# Designing a minibinder against a Laribacter PepSY domain

This site on the PepSY domain-containing protein from Laribacter posed a problem of mixed chemistry. Leucine and phenylalanine side chains lay among acidic and basic ones, across a helix, a loop and a strand. A binder had to cover the greasy surface while accommodating charges of both signs.

Target sequence: MSPAPYAVALLAFSSTPVLADPPATPCTQAPRSEWMSDEKLLTAVRQQGYKLKRFDMERNCAEVEGWNAQGARVELRLDPTSARVVSCKYK

Starting binder, 69 residues: EDKYEVAYIFKKIFLKKNGAMDVFKSKKGRKAAFEVFKKQAKDMGWDDEAEEVARIGVDLLYEEVKENA

Predicted structure:
Amino acid sequence: MSPAPYAVALLAFSSTPVLADPPATPCTQAPRSEWMSDEKLLTAVRQQGYKLKRFDMERNCAEVEGWNAQGARVELRLDPTSARVVSCKYK
Amino acid sequence: EDKYEVAYIFKKIFLKKNGAMDVFKSKKGRKAAFEVFKKQAKDMGWDDEAEEVARIGVDLLYEEVKENA
């Protein structure tokens, strides 16, 4: 971020970012009746080339840990209605 | 260990789908669960360890069901 041209010394603003992590965002607002089965979600994950290590349903997301095709450790969050990858985090 | 973590997931999926009572009602229940877990392990990238993962999953399944019965 480019600094503002006003050269304001904002020493106190560092106290506002005490939030370490943002709240987790749901991957879908659709009701559970529209979600894919766990097996279908895992099949979709494998078809995208991931090897499974962990799987949980949290905050309307399918949360998956595993390894990508290159062997890198990843953490995915998927929309359970479609298996769309909402986020991917390398570990 | 990773094999126990993934076997635990297959156990959870199995119980969600089939329920504990269905497992006890089948004389083939343990053998059938083993085959399901083995196929799931292979499908999810554990091909070379599929039998070991499946055995762990079946053991976890029956210990949980036995403890809750």

All structures and outcomes here were computed predictions, and real binding may differ.

In the starting model, the binder's first helix laid V6 and F10 against target L52, and I9 against target R54 and F55, with salt bridges on either side. Binder M44, in the third helix, and W46, in the following loop, hydrogen bonded to the backbone of target L52. Each mutant was made from and compared with the parent, meaning the best design at that point. All mutations were in the binder.

## E5->I, K17->D, D43->E

With E5->I, K17->D and D43->E, the mutant was expected to be a weaker binder and was dropped. In the parent, E5 paired with target K53 and R54, K17 with target E39, and the D43 backbone bonded to target R46. The mutant could not be placed reliably, but an aspartate facing E39 would plausibly repel it.

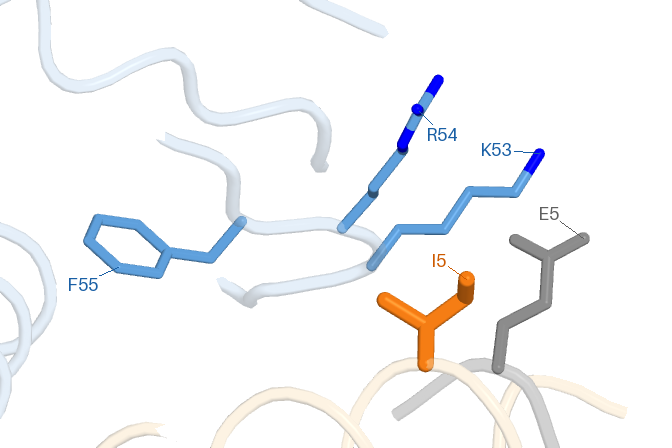
E5->I beside target K53, R54 and F55, with the old side chain gray, the new one orange and target residues blue. Only one of the repeated predictions is pictured each time, with dashes for its possible hydrogen bonds; the text follows the consensus of the predictions, so the two can differ.

## D2->Y, K12->H, K17->Y

D2->Y, K12->H and K17->Y gave a weaker predicted binder, so the parent stayed. The original residues formed salt bridges with target K53, D56 and E39, respectively. Their largely neutral replacements probably gave up that attraction, although no dependable model of the complex emerged.

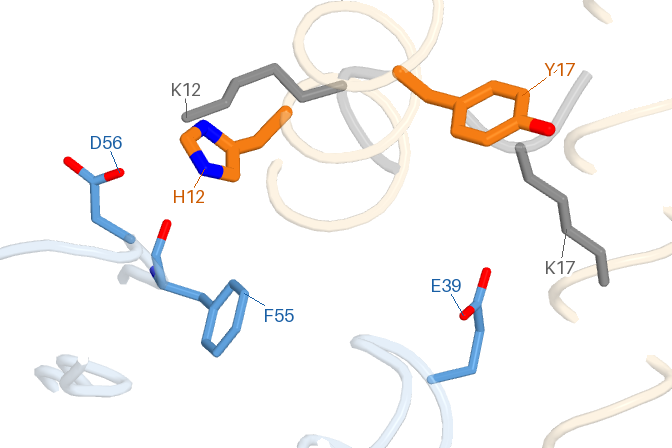
K12->H and K17->Y with target E39, F55 and D56.

## K12->R, W46->Y

The pair K12->R and W46->Y was expected to weaken binding and was set aside. Arginine kept the charge that had paired with target D56, while tyrosine replaced an indole that lay against target K51 and W67 and bonded to the L52 backbone. With the mutant's position uncertain, neither mutation could be singled out.

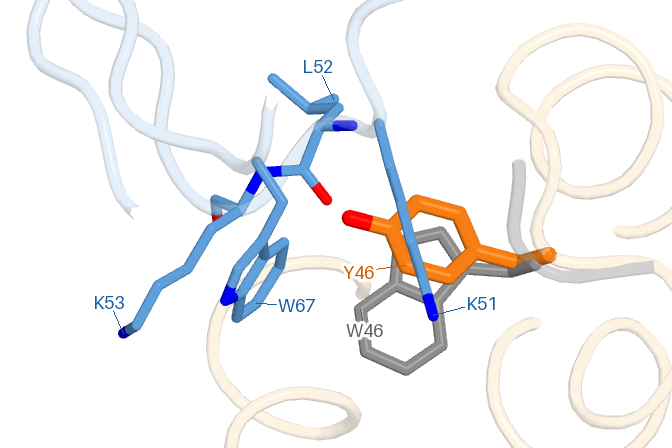
W46->Y laid onto the parent's pose, with target K51, L52, K53 and W67.

## D2->N, E5->Y, K17->P

A weaker binder was predicted from D2->N, E5->Y and K17->P, and none was kept. They removed the charges that had met target K53, R54 and E39, and proline also restricted the loop backbone. Either effect might have mattered, but the model settled on no clear arrangement.

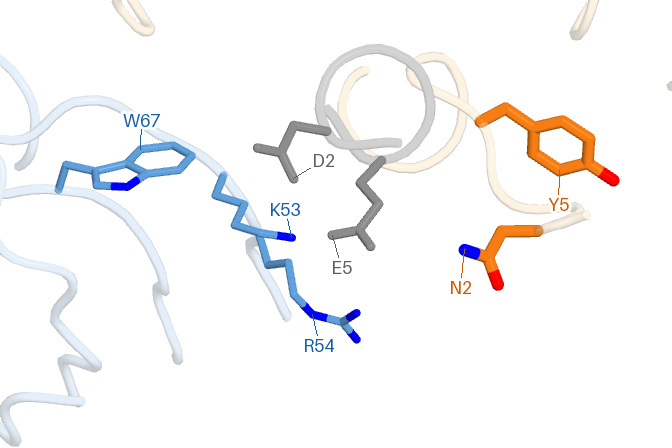
D2->N and E5->Y laid onto the parent's pose, with target K53, R54 and W67.

## E5->N, W46->Y

The mutant carrying E5->N and W46->Y was expected to be a much stronger binder and became the parent. The binder shifted on the target. In place of the salt bridges from E5, N5 hydrogen bonded to the backbone of target L52 and rested against K53. Y46 lay against target R46, having left K51 and W67.

Binder I9, F10 and I13 all gained contact with target L42, while D2 lost target K53 and M44 lost its backbone bond to target L52. Better burial of L42 may have outweighed those losses. W46->Y had fared worse alongside K12->R, so the benefit could not be assigned to tyrosine alone.

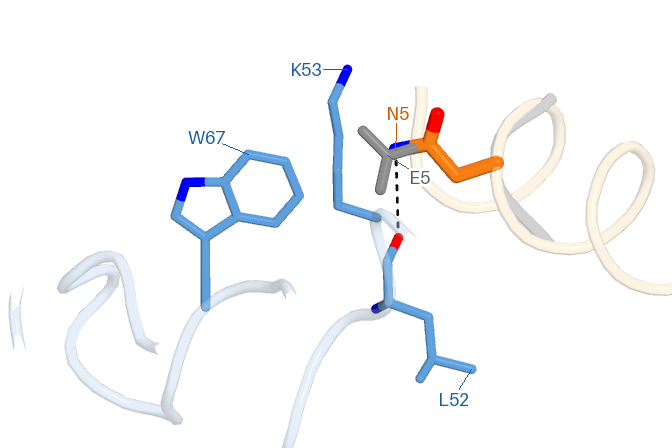
E5->N with target L52, K53 and W67, the old binder laid onto the new pose.

## N5->K, K17->E

N5->K with K17->E produced a far weaker predicted binder, which was discarded. No trustworthy pose was found, but the parent's contacts suggested charge repulsion at both sites: lysine replaced the asparagine beside target K53, and glutamate replaced the lysine paired with target E39.

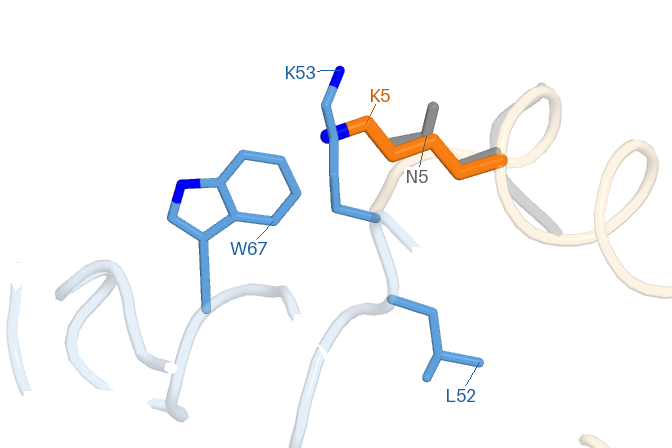
N5->K laid onto the parent's pose, with target L52, K53 and W67.

## K17->R, G45->E

After K17->R and G45->E, the design was expected to be a weaker binder, and the parent stood. R17 paired with target D38 as well as E39, while E45 only grazed target Q47. Binder I9 gained target L52, but V6 lost it, and I9 and F10 both left target L42. The added salt bridge apparently did not repay the lost nonpolar packing.

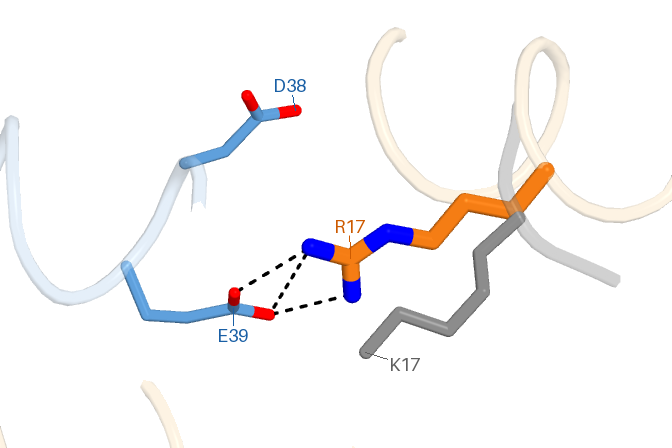
K17->R with target D38 and E39.

## D2->T, I9->T, Q40->N

Predicted binding fell steeply with D2->T, I9->T and Q40->N, which were not retained. D2 had been peripheral, but I9 had covered target L42, R54 and F55, and Q40 had hydrogen bonded to target E39. A small polar threonine seemed ill suited to the central patch, though there was no reliable pose to confirm this.

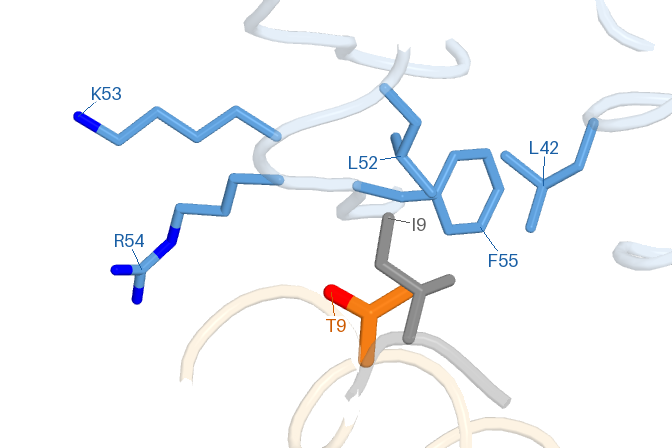
I9->T with target L42, L52, K53, R54 and F55.

## N5->T, K16->R, D43->M

Together, N5->T, K16->R and D43->M were expected to make a much weaker binder and went no further. T5 still touched target K53 but lacked the bond to the L52 backbone. R16 kept the salt bridge to target D38 and reached M57, while M43 met target E39. Binder E1 gained target R46 and L52 as V6 lost L52 and F10 lost L42. These mixed changes did not readily explain so large a decline.

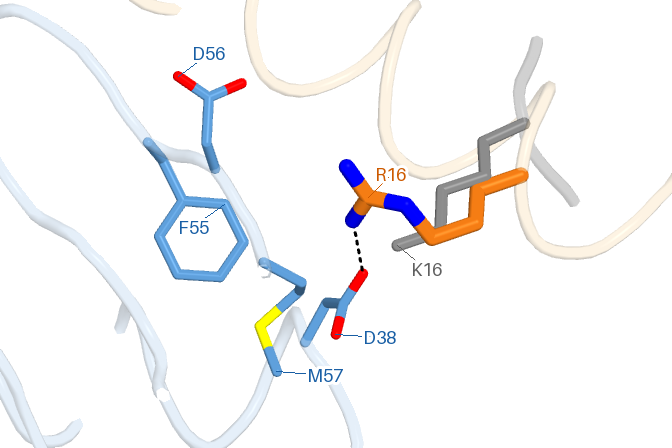
K16->R with target D38, F55, D56 and M57.

## F10->S, K17->H

F10->S and K17->H left a far weaker predicted binder, so the parent was unchanged. Serine removed a ring that had touched target L42 and may have supported the binder's fold. Histidine, being mostly neutral, was unlikely to sustain the salt bridge to target E39. The mutant's placement remained unresolved.

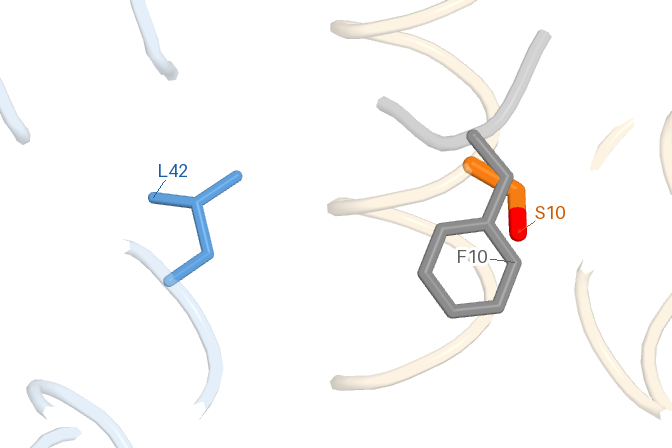
F10->S with target L42.

## V36->R, Q40->L, D47->E

A stronger binder was expected from V36->R, Q40->L and D47->E, and all were carried forward. L40 lay against target E39 without glutamine's hydrogen bond, while R36 and E47 made no persistent target contact. Binder I9 gained target L52 and I13 gained target E39. Meanwhile N5 lost its bond to L52, V6 lost its packing there, and F10 left target L42. Repacking may have helped, but no single mutation could take the credit.

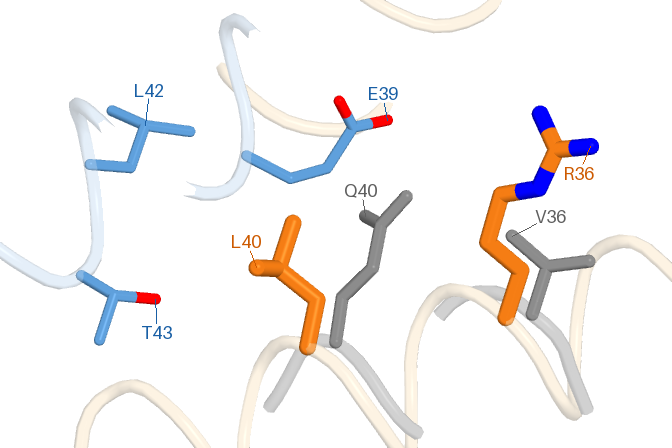
Q40->L and V36->R with target E39, L42 and T43.

## N5->I, D43->S

The N5->I and D43->S mutant was expected to bind much more weakly and was dropped. N5 had rested against target K53, whereas D43 only brushed target T43. A branched hydrocarbon may have suited the polar edge near K53 poorly, but the mutant's contacts could not be established.

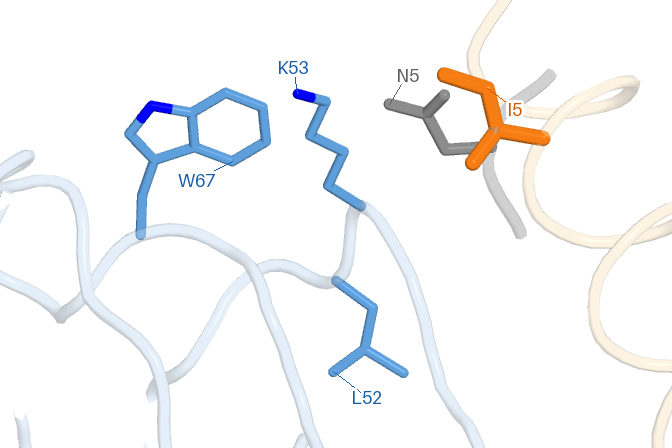
N5->I with target L52, K53 and W67.

## K16->N, D43->S, Y46->Q

Combining K16->N, D43->S and Y46->Q gave a much weaker predicted binder, and the parent remained. The mutant, which had no well-defined pose, lacked both the charge that paired with target D38 and the phenol that by then packed against and hydrogen bonded to target R46. D43->S had also appeared in the previous mutant, so it could not be assumed harmless.

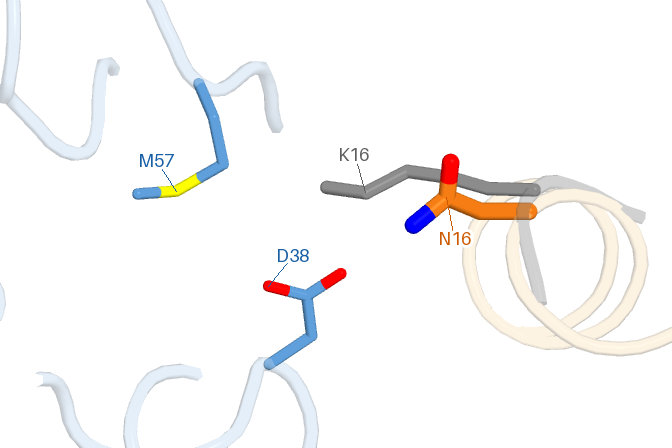
K16->N laid onto the parent's pose, with target D38 and M57.

## I13->V, E51->D, E67->A

With I13->V, E51->D and E67->A, the mutant was expected to be a stronger binder and took over as parent. The smaller V13 kept target D38 and F55 but no longer reached E39, and binder K17 lost its salt bridge to E39. Positions 51 and 67, in the fourth helix, had no lasting target contact before or after. The contacts did not explain the gain.

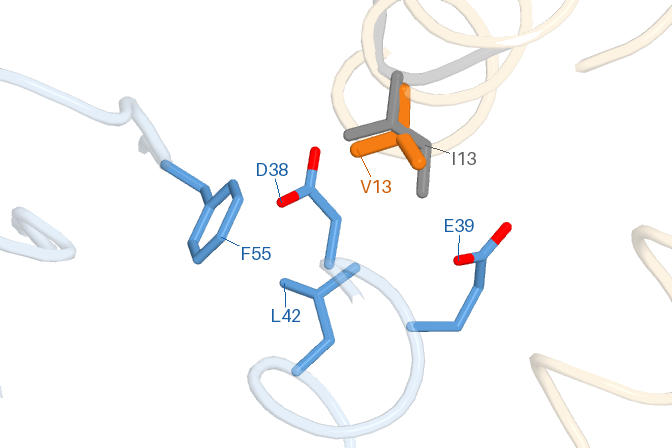
I13->V with target D38, E39, L42 and F55.

## V13->Y, L40->I

V13->Y and L40->I were predicted to weaken binding greatly and were not adopted. Tyrosine may have been too bulky where valine met target D38 and F55. Isoleucine, which branches closer to the backbone than leucine, may have fitted less well against target E39. No credible pose was available to distinguish these possibilities.

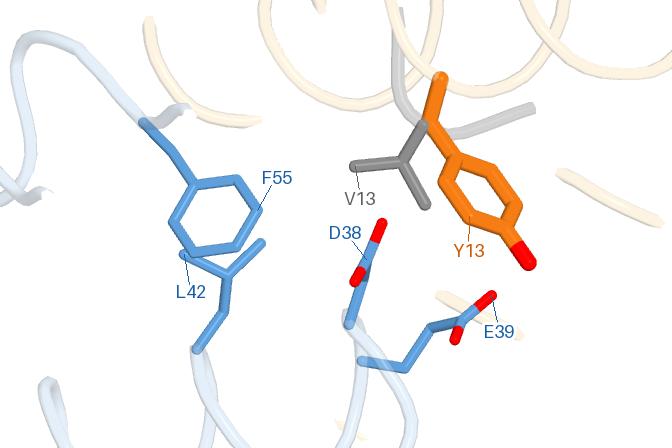
V13->Y with target D38, E39, L42 and F55.

## N5->K, L40->Q, Y46->W

The set N5->K, L40->Q and Y46->W was expected to yield a far weaker binder and was rejected. It restored the starting residues at positions facing target E39 and R46, and again put lysine where asparagine had met target K53. Both N5->K mutants lacked a reliable pose, consistent with repulsion, although neither tested lysine alone.

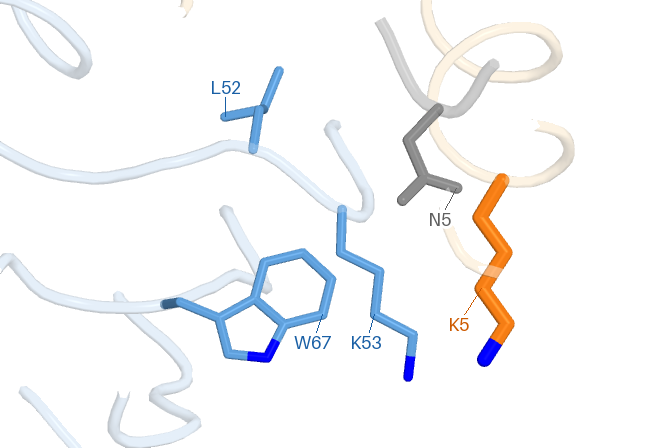
N5->K with target L52, K53 and W67.

## N18->P, R55->Q

N18->P and R55->Q gave a stronger predicted binder, which became the parent. Neither position engaged the target consistently, before or after, so the contacts offered no explanation. Proline might have stiffened the loop after the first helix, and glutamine removed a positive charge from the fourth.

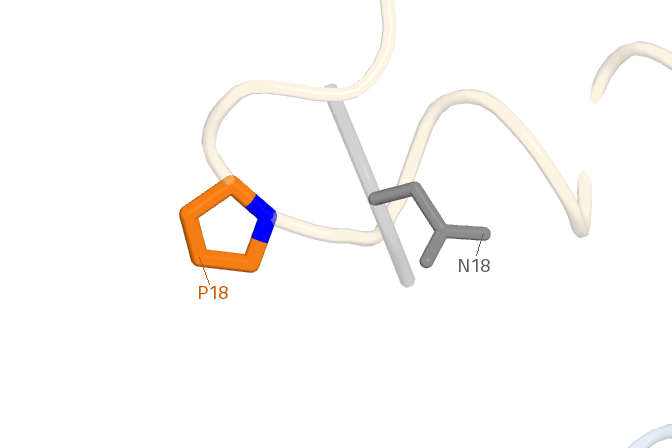
N18->P, the old binder laid onto the new pose, with no target residue close enough to draw.

## I9->H, K16->R

A far weaker binder was expected after I9->H and K16->R, and neither was kept. I9 had nestled among target L42, L52, R54 and F55, where a polar imidazole would probably fit poorly. Arginine preserved the charge facing target D38, but had featured in an earlier steep decline too. The model could not position this mutant with confidence.

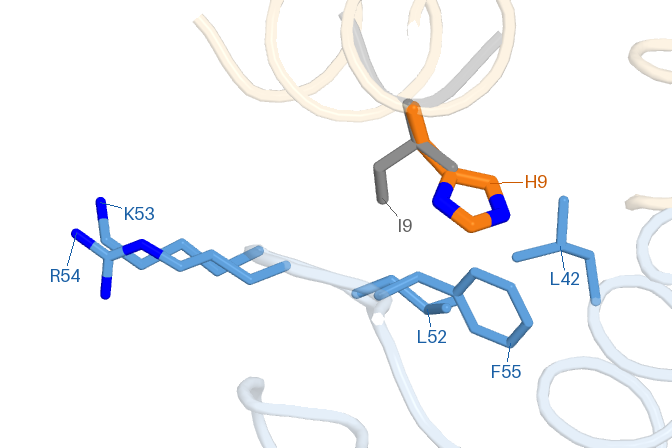
I9->H laid onto the parent's pose, with target L42, L52, K53, R54 and F55.

## L40->F, D43->Q, Y46->Q

L40->F, D43->Q and Y46->Q made a much weaker predicted binder, leaving the parent in place. They added bulk beside target E39, removed a charge near T43 and took away the ring against R46. The new contacts were uncertain, but both Y46->Q mutants fared badly, suggesting that the tyrosine mattered.

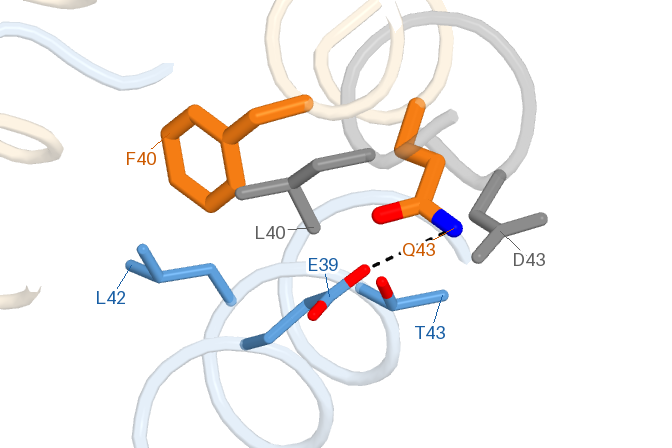
L40->F and D43->Q with target E39, L42 and T43.

## The resulting design

The best design was the N18->P and R55->Q mutant, which had inherited E5->N, I13->V, V36->R, Q40->L, W46->Y, D47->E, E51->D and E67->A. It was expected to be a much stronger binder than the starting design, and its interface was modelled with confidence.

Final sequence: EDKYNVAYIFKKVFLKKPGAMDVFKSKKGRKAAFERFKKLAKDMGYEDEADEVAQIGVDLLYEEVKANA

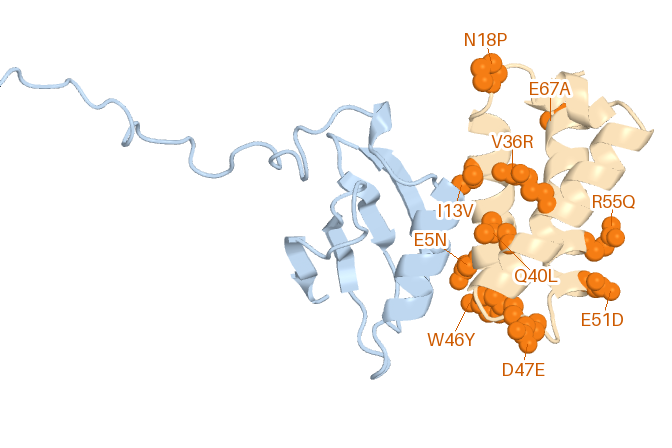
The final complex, with the target pale blue, the binder pale orange and side chains that differ from the start as orange spheres.

## What this target wants from a binder

The predictions favored a compact nonpolar center bordered by matched charges. Binder I9 covered target L42, L52, R54 and F55, a small V13 met target D38 and F55, and M44 lay against target L42 and R46. Target R46 also received a backbone hydrogen bond from M44, and both packing and a hydrogen bond from the aromatic Y46. Binder K12, K16 and, in the final model, R36 paired with target D56, D38 and E39, respectively. Leucine suited binder position 40 beside E39, and a small neutral asparagine suited position 5 beside target K53.

The predictions disfavored mutants with polar residues at binder position 9, serine at 10, a large ring at 13 or 40, glutamine at 46, an acid at 17, or lysine or a hydrophobic residue at 5. Mutants that replaced D43 or exchanged an interface lysine for arginine also fared worse, even when they added contacts. Because mutations always came in groups, each of these preferences remained an inference.